# Fitting a nanobody to an aromatic patch on an Enterococcus nucleotidyltransferase

This site posed a problem of mixed chemistry: a binder had to cover greasy side chains while accommodating the charged and polar groups beside them. The target was a nucleotidyltransferase family protein from Enterococcus innesii. One of its helices placed D55 and H56 next to Y57 and F58, and a nearby strand presented L74, I75 and F76.

Target sequence: MMYTLTEIKQIVLPIAKKYGVAEMYLFGSYARGEADEQSDLDFAVKEDASGYLIDHYFSFVEELETAFQKEIDLIFLDSVNESATRFANRFAPRFEKDKVKVA

Starting nanobody (VHH): QVQLQESGGGLVQSGGSLRLSCAASRNIDIFSVIGWYRQAPGNQRELVASISRYGTTNYVDSVKGRFTISRDIAENTVYLQMNSLNPEDTAVYYCKGLALRGGQPASYWGKGTQVTVSS

Numbering is sequential along each chain, and substitutions always refer to the binder. All structures were computed, and every effect on binding was a model's assessment of the interface rather than a measurement.

Initially, binder V33, Y37, L47, K96 and L98 surrounded target F58, CDR2 lay against target D55 and H56, and CDR3 reached the strand. Each variant was made from the best design so far, the baseline, and compared with it.

## 1. Q104T and P105I

Q104T with P105I sharply reduced predicted binding. In CDR3, Q104 had rested on target I75 and F76 and hydrogen-bonded to the F76 backbone, while P105 lay against target Y57 and F76. The variant had no reliable pose. Shortening the glutamine or losing proline's rigidity could each have unsettled the loop.

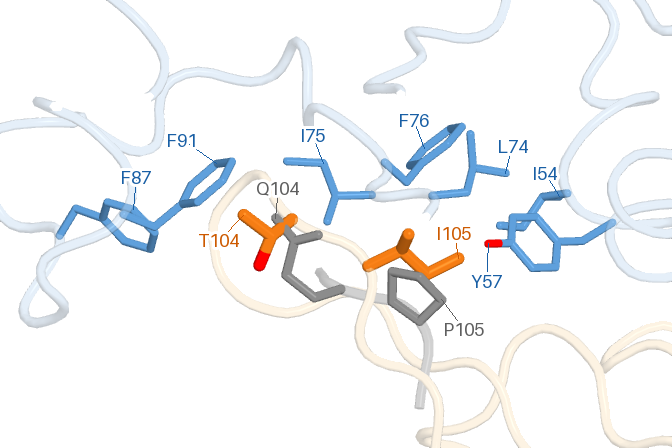
Q104T and P105I near target Y57, I75 and F76, with old side chains in gray, new ones in orange and target residues in blue. Throughout, dashed lines are the polar contacts of just the one model drawn; the discussion ignores those that don't recur across predictions.

## 2. Y54F, G97E and G102K

Predicted affinity fell steeply with Y54F, G97E and G102K. Y54 in CDR2 had only grazed target D55, and the CDR3 glycines 97 and 102 had brushed target F58 and E82, respectively. No convincing complex remained. Charged side chains may have been hard to fit where glycines stood, though no substitution was isolated.

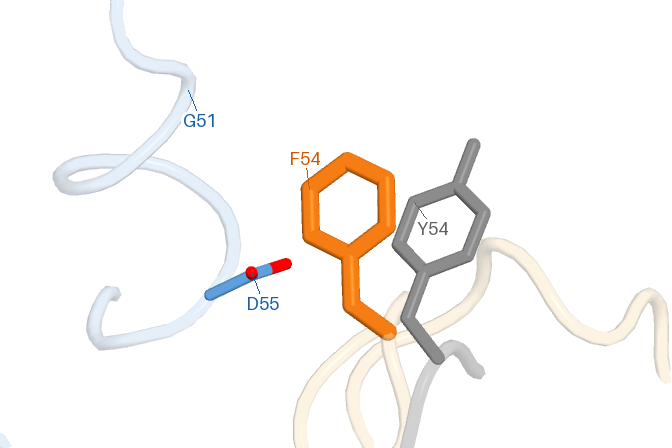
Y54F near target G51 and D55, overlaid on the baseline pose.

## 3. S52N

S52N alone was computed to be strongly unfavorable. This CDR2 serine had sat against target D55, and with asparagine the binder could not be placed confidently. Both residues can donate hydrogen bonds, so the likelier problem was the amide's larger size or different geometry.

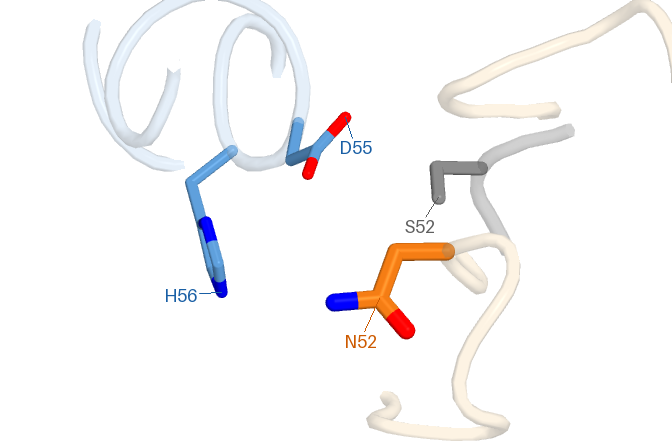
S52N beside target D55 and H56.

## 4. V33I, L100H and P105G

Combining V33I, L100H and P105G was expected to reduce affinity greatly. V33 in CDR1 had contacted target D55 and F58, while L100 and P105 covered target F76. The binding mode became uncertain. A more polar histidine and a flexible glycine plausibly made a poorer cover for that ring.

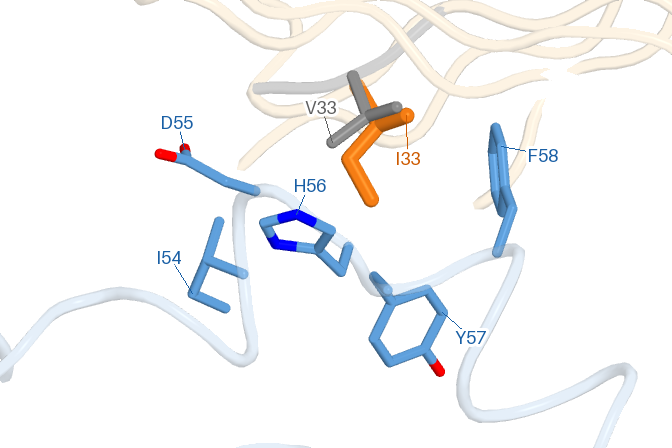
V33I near target D55, Y57 and F58, superimposed on the baseline pose.

## 5. F31L and V33L

With F31L and V33L in CDR1, predicted binding was much reduced. F31 had made no consistent target contact, whereas V33 met target D55 and F58. No dependable pose emerged, and the contacts did not explain why such conservative changes cost so much in this background.

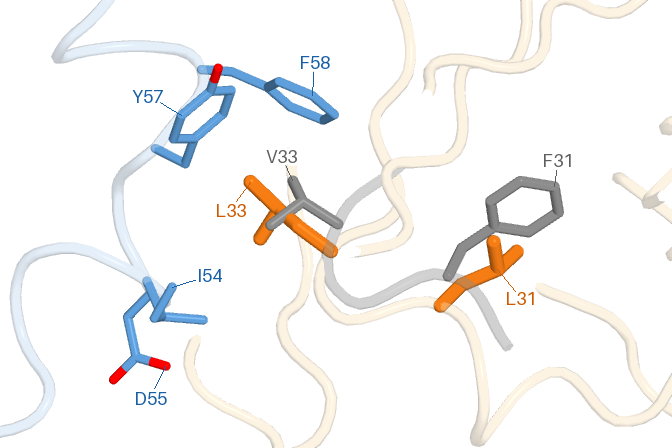
V33L and F31L with target I54, D55, Y57 and F58.

## 6. S50G and G97S

S50G plus G97S caused a large fall in predicted affinity. S50 in CDR2 and G97 in CDR3 had both skimmed target F58, and the variant lacked a well-defined placement. Removing one small side chain and adding another may have distorted the ring's seat.

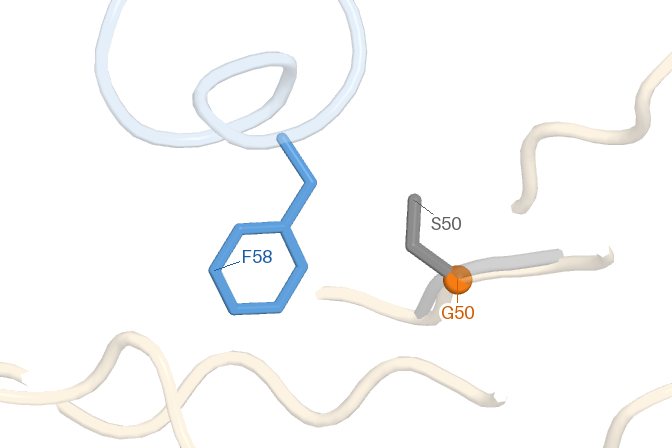
S50G near target F58, laid over the baseline pose.

## 7. G35L, L98F and Q104K

The set G35L, L98F and Q104K was computed to be highly unfavorable. G35 in CDR1 had bordered target F58, L98 had lain against target Y57 and F58, and Q104 had bonded to the strand. Docking became unreliable. Two larger side chains could have crowded F58, and the lysine added charge near a hydrophobic surface.

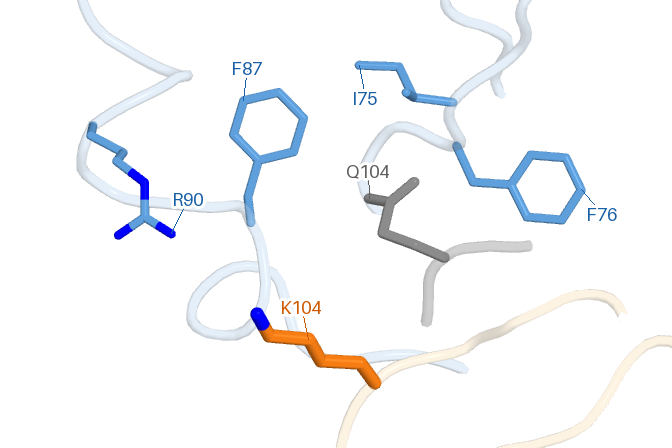
Q104K on the baseline pose, with target I75, F76, F87 and R90.

## 8. G35T and L100H

Predicted binding dropped heavily with G35T and L100H. The light contact of G35 with target F58 and the packing of L100 on target F76 gave way to an unresolved complex. Both substitutions put polar groups beside phenyl rings, which offer little compensation for lost water.

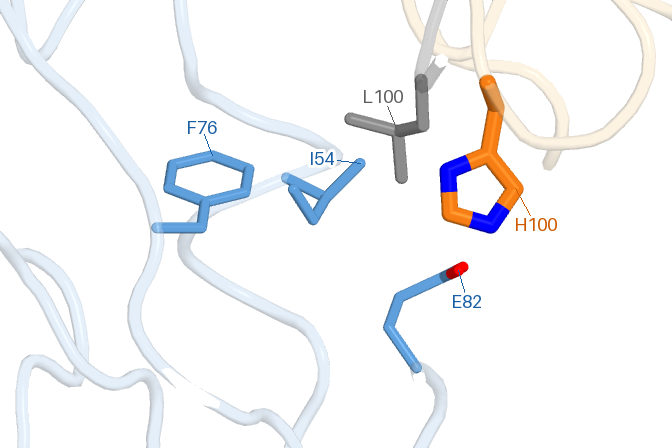
L100H near target I54, F76 and E82, placed on the baseline pose.

## 9. G103I

G103I by itself was expected to reduce affinity severely. The CDR3 glycine had only lightly met target F76, yet no trustworthy pose was found with isoleucine. The loop may have needed glycine's backbone freedom, or lacked room for a branched side chain.

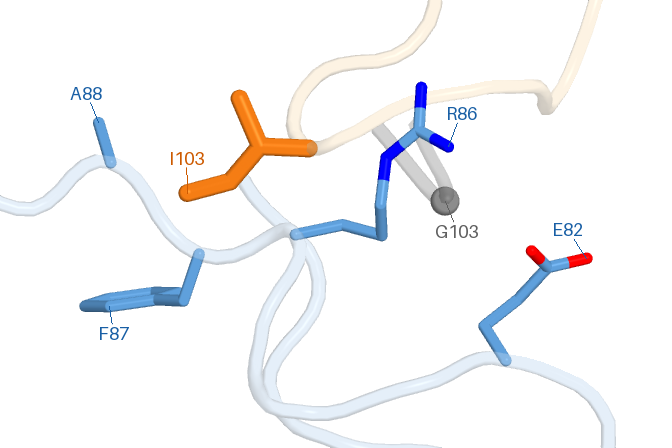
G103I overlaid on the baseline pose near target E82, R86 and F87.

## 10. Y54G

Y54G improved predicted binding. The tyrosine had grazed target D55, and the glycine made no persistent contact. Elsewhere, framework L47 gained packing against target S59 and a hydrogen bond from its backbone to target E62. Removing the ring perhaps let the binder settle better along the helix. This variant became the baseline.

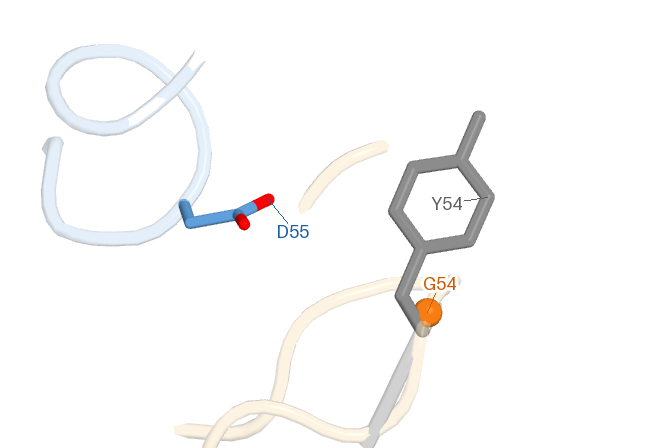
Y54G beside target D55.

## 11. K96R and P105H

Together, K96R and P105H greatly reduced predicted binding. In CDR3, R96 still lay against target F58, but H105 kept only target F76, losing proline's contact with target Y57. Binder N58 gained a hydrogen bond to the backbone of target D55, while V33 lost its packing on that residue and the new L47 contacts disappeared. The added bond apparently could not offset the looser fit.

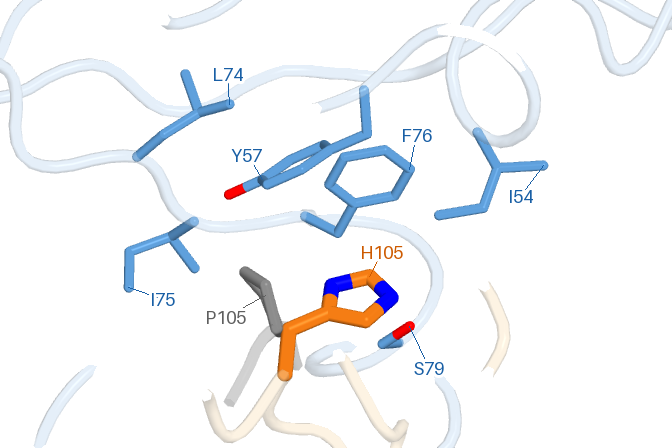
P105H among target Y57, L74, I75 and F76.

## 12. K96N, G103S and P105I

K96N, G103S and P105I lowered predicted affinity by a wide margin. In this baseline, K96 lay on target F58, the G103 backbone hydrogen-bonded to target S79, and P105 met target Y57 and F76. The variant had no clear pose. Replacing both glycine and proline may have reshaped CDR3, while asparagine offered less hydrocarbon than lysine.

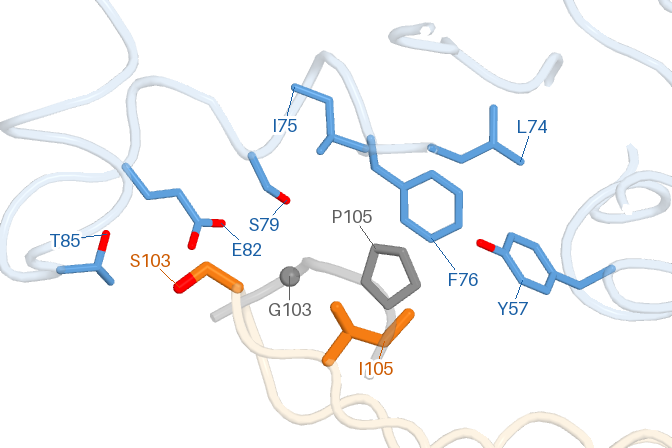
P105I and G103S on the baseline pose, near target Y57, F76 and S79.

## 13. I34F, S52R and T56A

The combination of I34F, S52R and T56A was computed to be very unfavorable. I34 in CDR1 had scarcely reached target F58, but S52 and T56 in CDR2 both hydrogen-bonded to target D55. No credible complex formed in the model. Alanine cannot replace a hydroxyl, and arginine, despite its complementary charge, may have been too long.

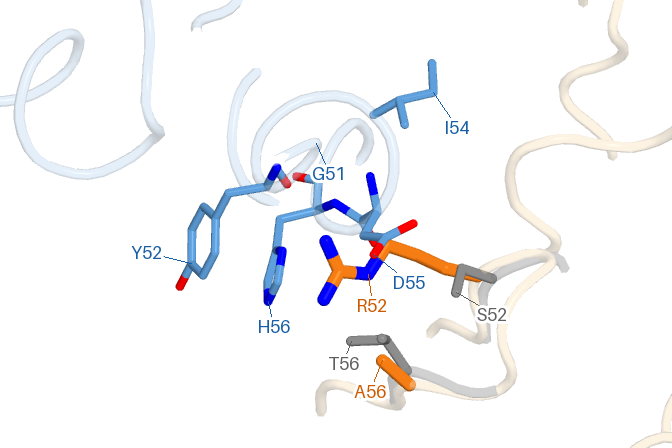
S52R and T56A superimposed on the baseline pose around target D55 and H56.

## 14. G35D and P105K

Predicted affinity fell drastically with G35D and P105K. G35 had edged target F58 and P105 had covered target Y57 and F76; afterward, the binder's position was uncertain. Both changes brought charges against aromatic surfaces, where shedding water would probably be costly.

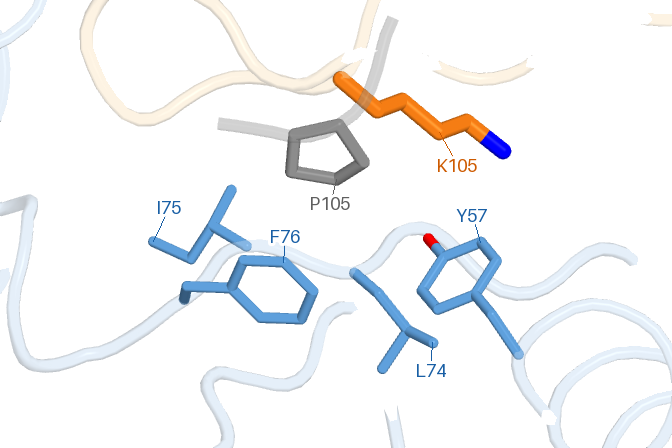
P105K near target Y57, L74 and F76, laid onto the baseline pose.

## 15. R101V and S107T

R101V with S107T was expected to enhance affinity. In CDR3, neither arginine nor valine at 101 held a target contact, while T107 brushed target F58, which serine had not consistently done. That small gain hardly explained the result, and an effect on loop shape was also possible. Both substitutions joined Y54G in the baseline.

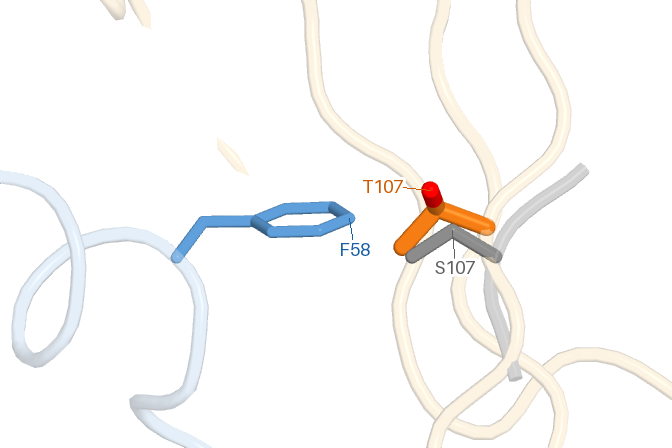
S107T near target F58.

## 16. G35I, L98R and Q104L

G35I, L98R and Q104L reduced predicted binding markedly. G35 and L98 had flanked target F58, with L98 also on target Y57. Q104 had by now been resting on target I75 and F87, still bonded to the F76 backbone. No stable placement was predicted. Bulk at 35 and charge at 98 were plausible causes, so the result said little about Q104L itself.

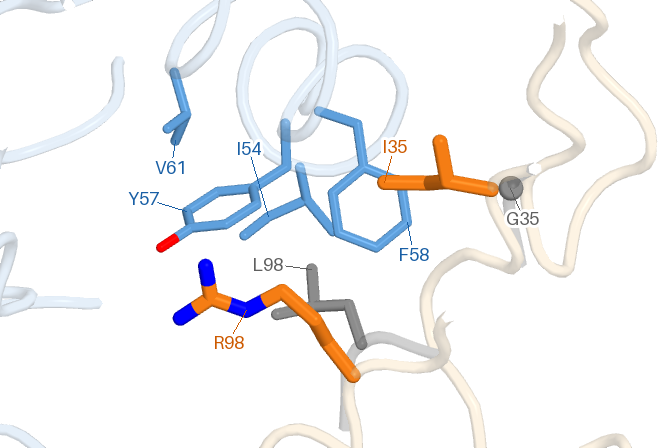
L98R and G35I on the baseline pose, with target Y57, F58 and V61.

## 17. V33L, L100I and Q104I

Predicted affinity rose with V33L, L100I and Q104I. L33 kept target D55 and F58 and added Y57, while I100 kept target F76 and added I54. I104 retained target F87 but gave up I75 and the glutamine's hydrogen bond. The G103 backbone now bonded to the backbone of target F76, and P105 reached target L74.

Binder L47 lost its packing on target S59 and its bond to E62, and binder S52 no longer packed against target D55, though it kept the hydrogen bond. Broader hydrophobic coverage and the backbone pairing seemingly outweighed these losses. All three substitutions entered the baseline, with no way to divide the credit.

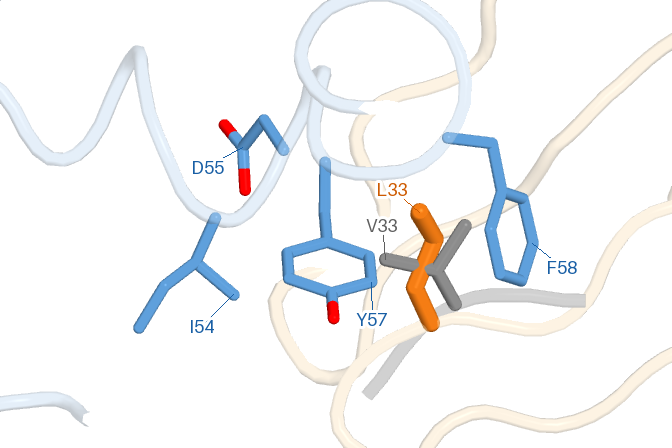
V33L beside target I54, D55, Y57 and F58.

## 18. F31L

F31L left predicted binding essentially unchanged. Neither side chain at this CDR1 position had a lasting target contact, and the baseline kept F31. Since this variant contained both substitutions from variant 5, their earlier cost apparently depended on the surrounding sequence.

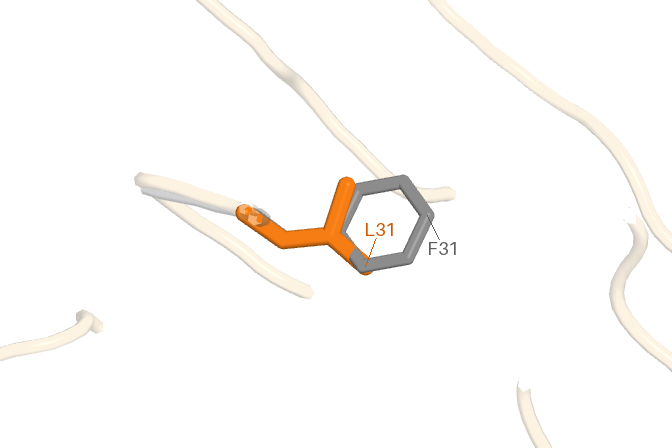
F31L, with no target residue close enough to draw.

## 19. I34Q and L98T

I34Q and L98T were computed to be deeply unfavorable. I34 had been marginal to target F58, whereas L98 lay against both target Y57 and F58. The pose became indeterminate. Threonine probably covered those rings poorly, and glutamine may have disturbed the binder's own packing.

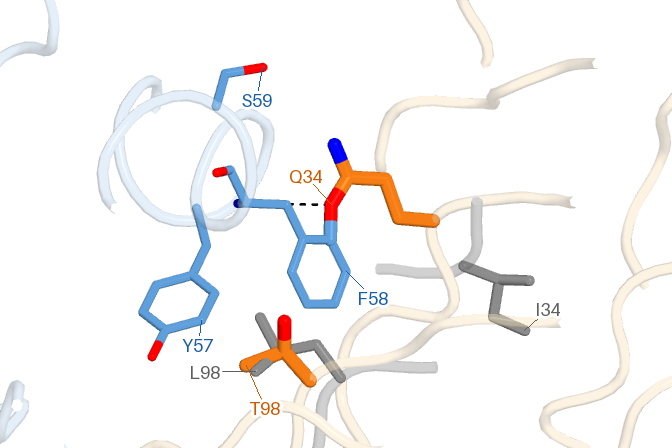
L98T and I34Q near target Y57, F58 and S59.

## The resulting design and what the predictions favor

The best design was variant 17, carrying V33L, Y54G, L100I, R101V, Q104I and S107T. Its predicted binding was far better than that of the starting nanobody, and its interface was modelled with confidence.

Final sequence: QVQLQESGGGLVQSGGSLRLSCAASRNIDIFSLIGWYRQAPGNQRELVASISRGGTTNYVDSVKGRFTISRDIAENTVYLQMNSLNPEDTAVYYCKGLAIVGGIPATYWGKGTQVTVSS

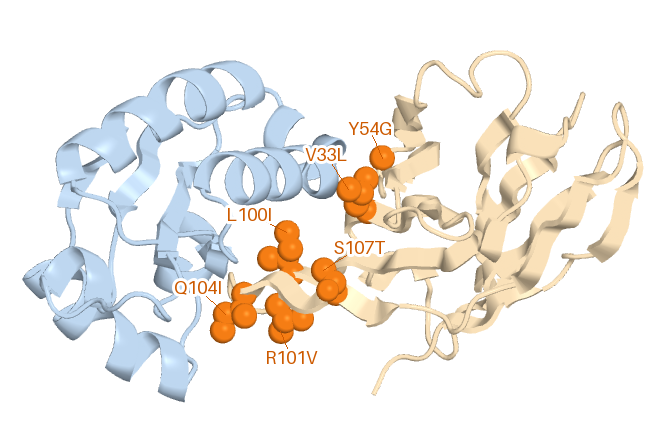
The whole final complex, with the target in pale blue, the binder in pale orange and side chains that differ from the start as orange spheres.

The predictions favored a close, largely hydrophobic seat for target Y57 and F58. Binder L33 and L98 met both rings, and Y37, L47 and K96 completed the surround of F58. Every variant that replaced G35, G97 or L98 did much worse, although always alongside other changes.

On the polar side, they favored small hydroxyl residues at binder 52 and 56 to hydrogen-bond with target D55, asparagine at binder 58 for target H56, and glycine over tyrosine at binder 54.

Around the strand, they favored aliphatic side chains on a suitably shaped CDR3: I100 against target I54 and F76, I104 against target F87, and P105 against target Y57 and L74, with the G103 backbone bonded to target F76. The clearest things to avoid, each tested alone, were asparagine at binder 52 and isoleucine at binder 103. The combined variants also argued against replacing P105 or adding charge or excess bulk beside the target's aromatic rings.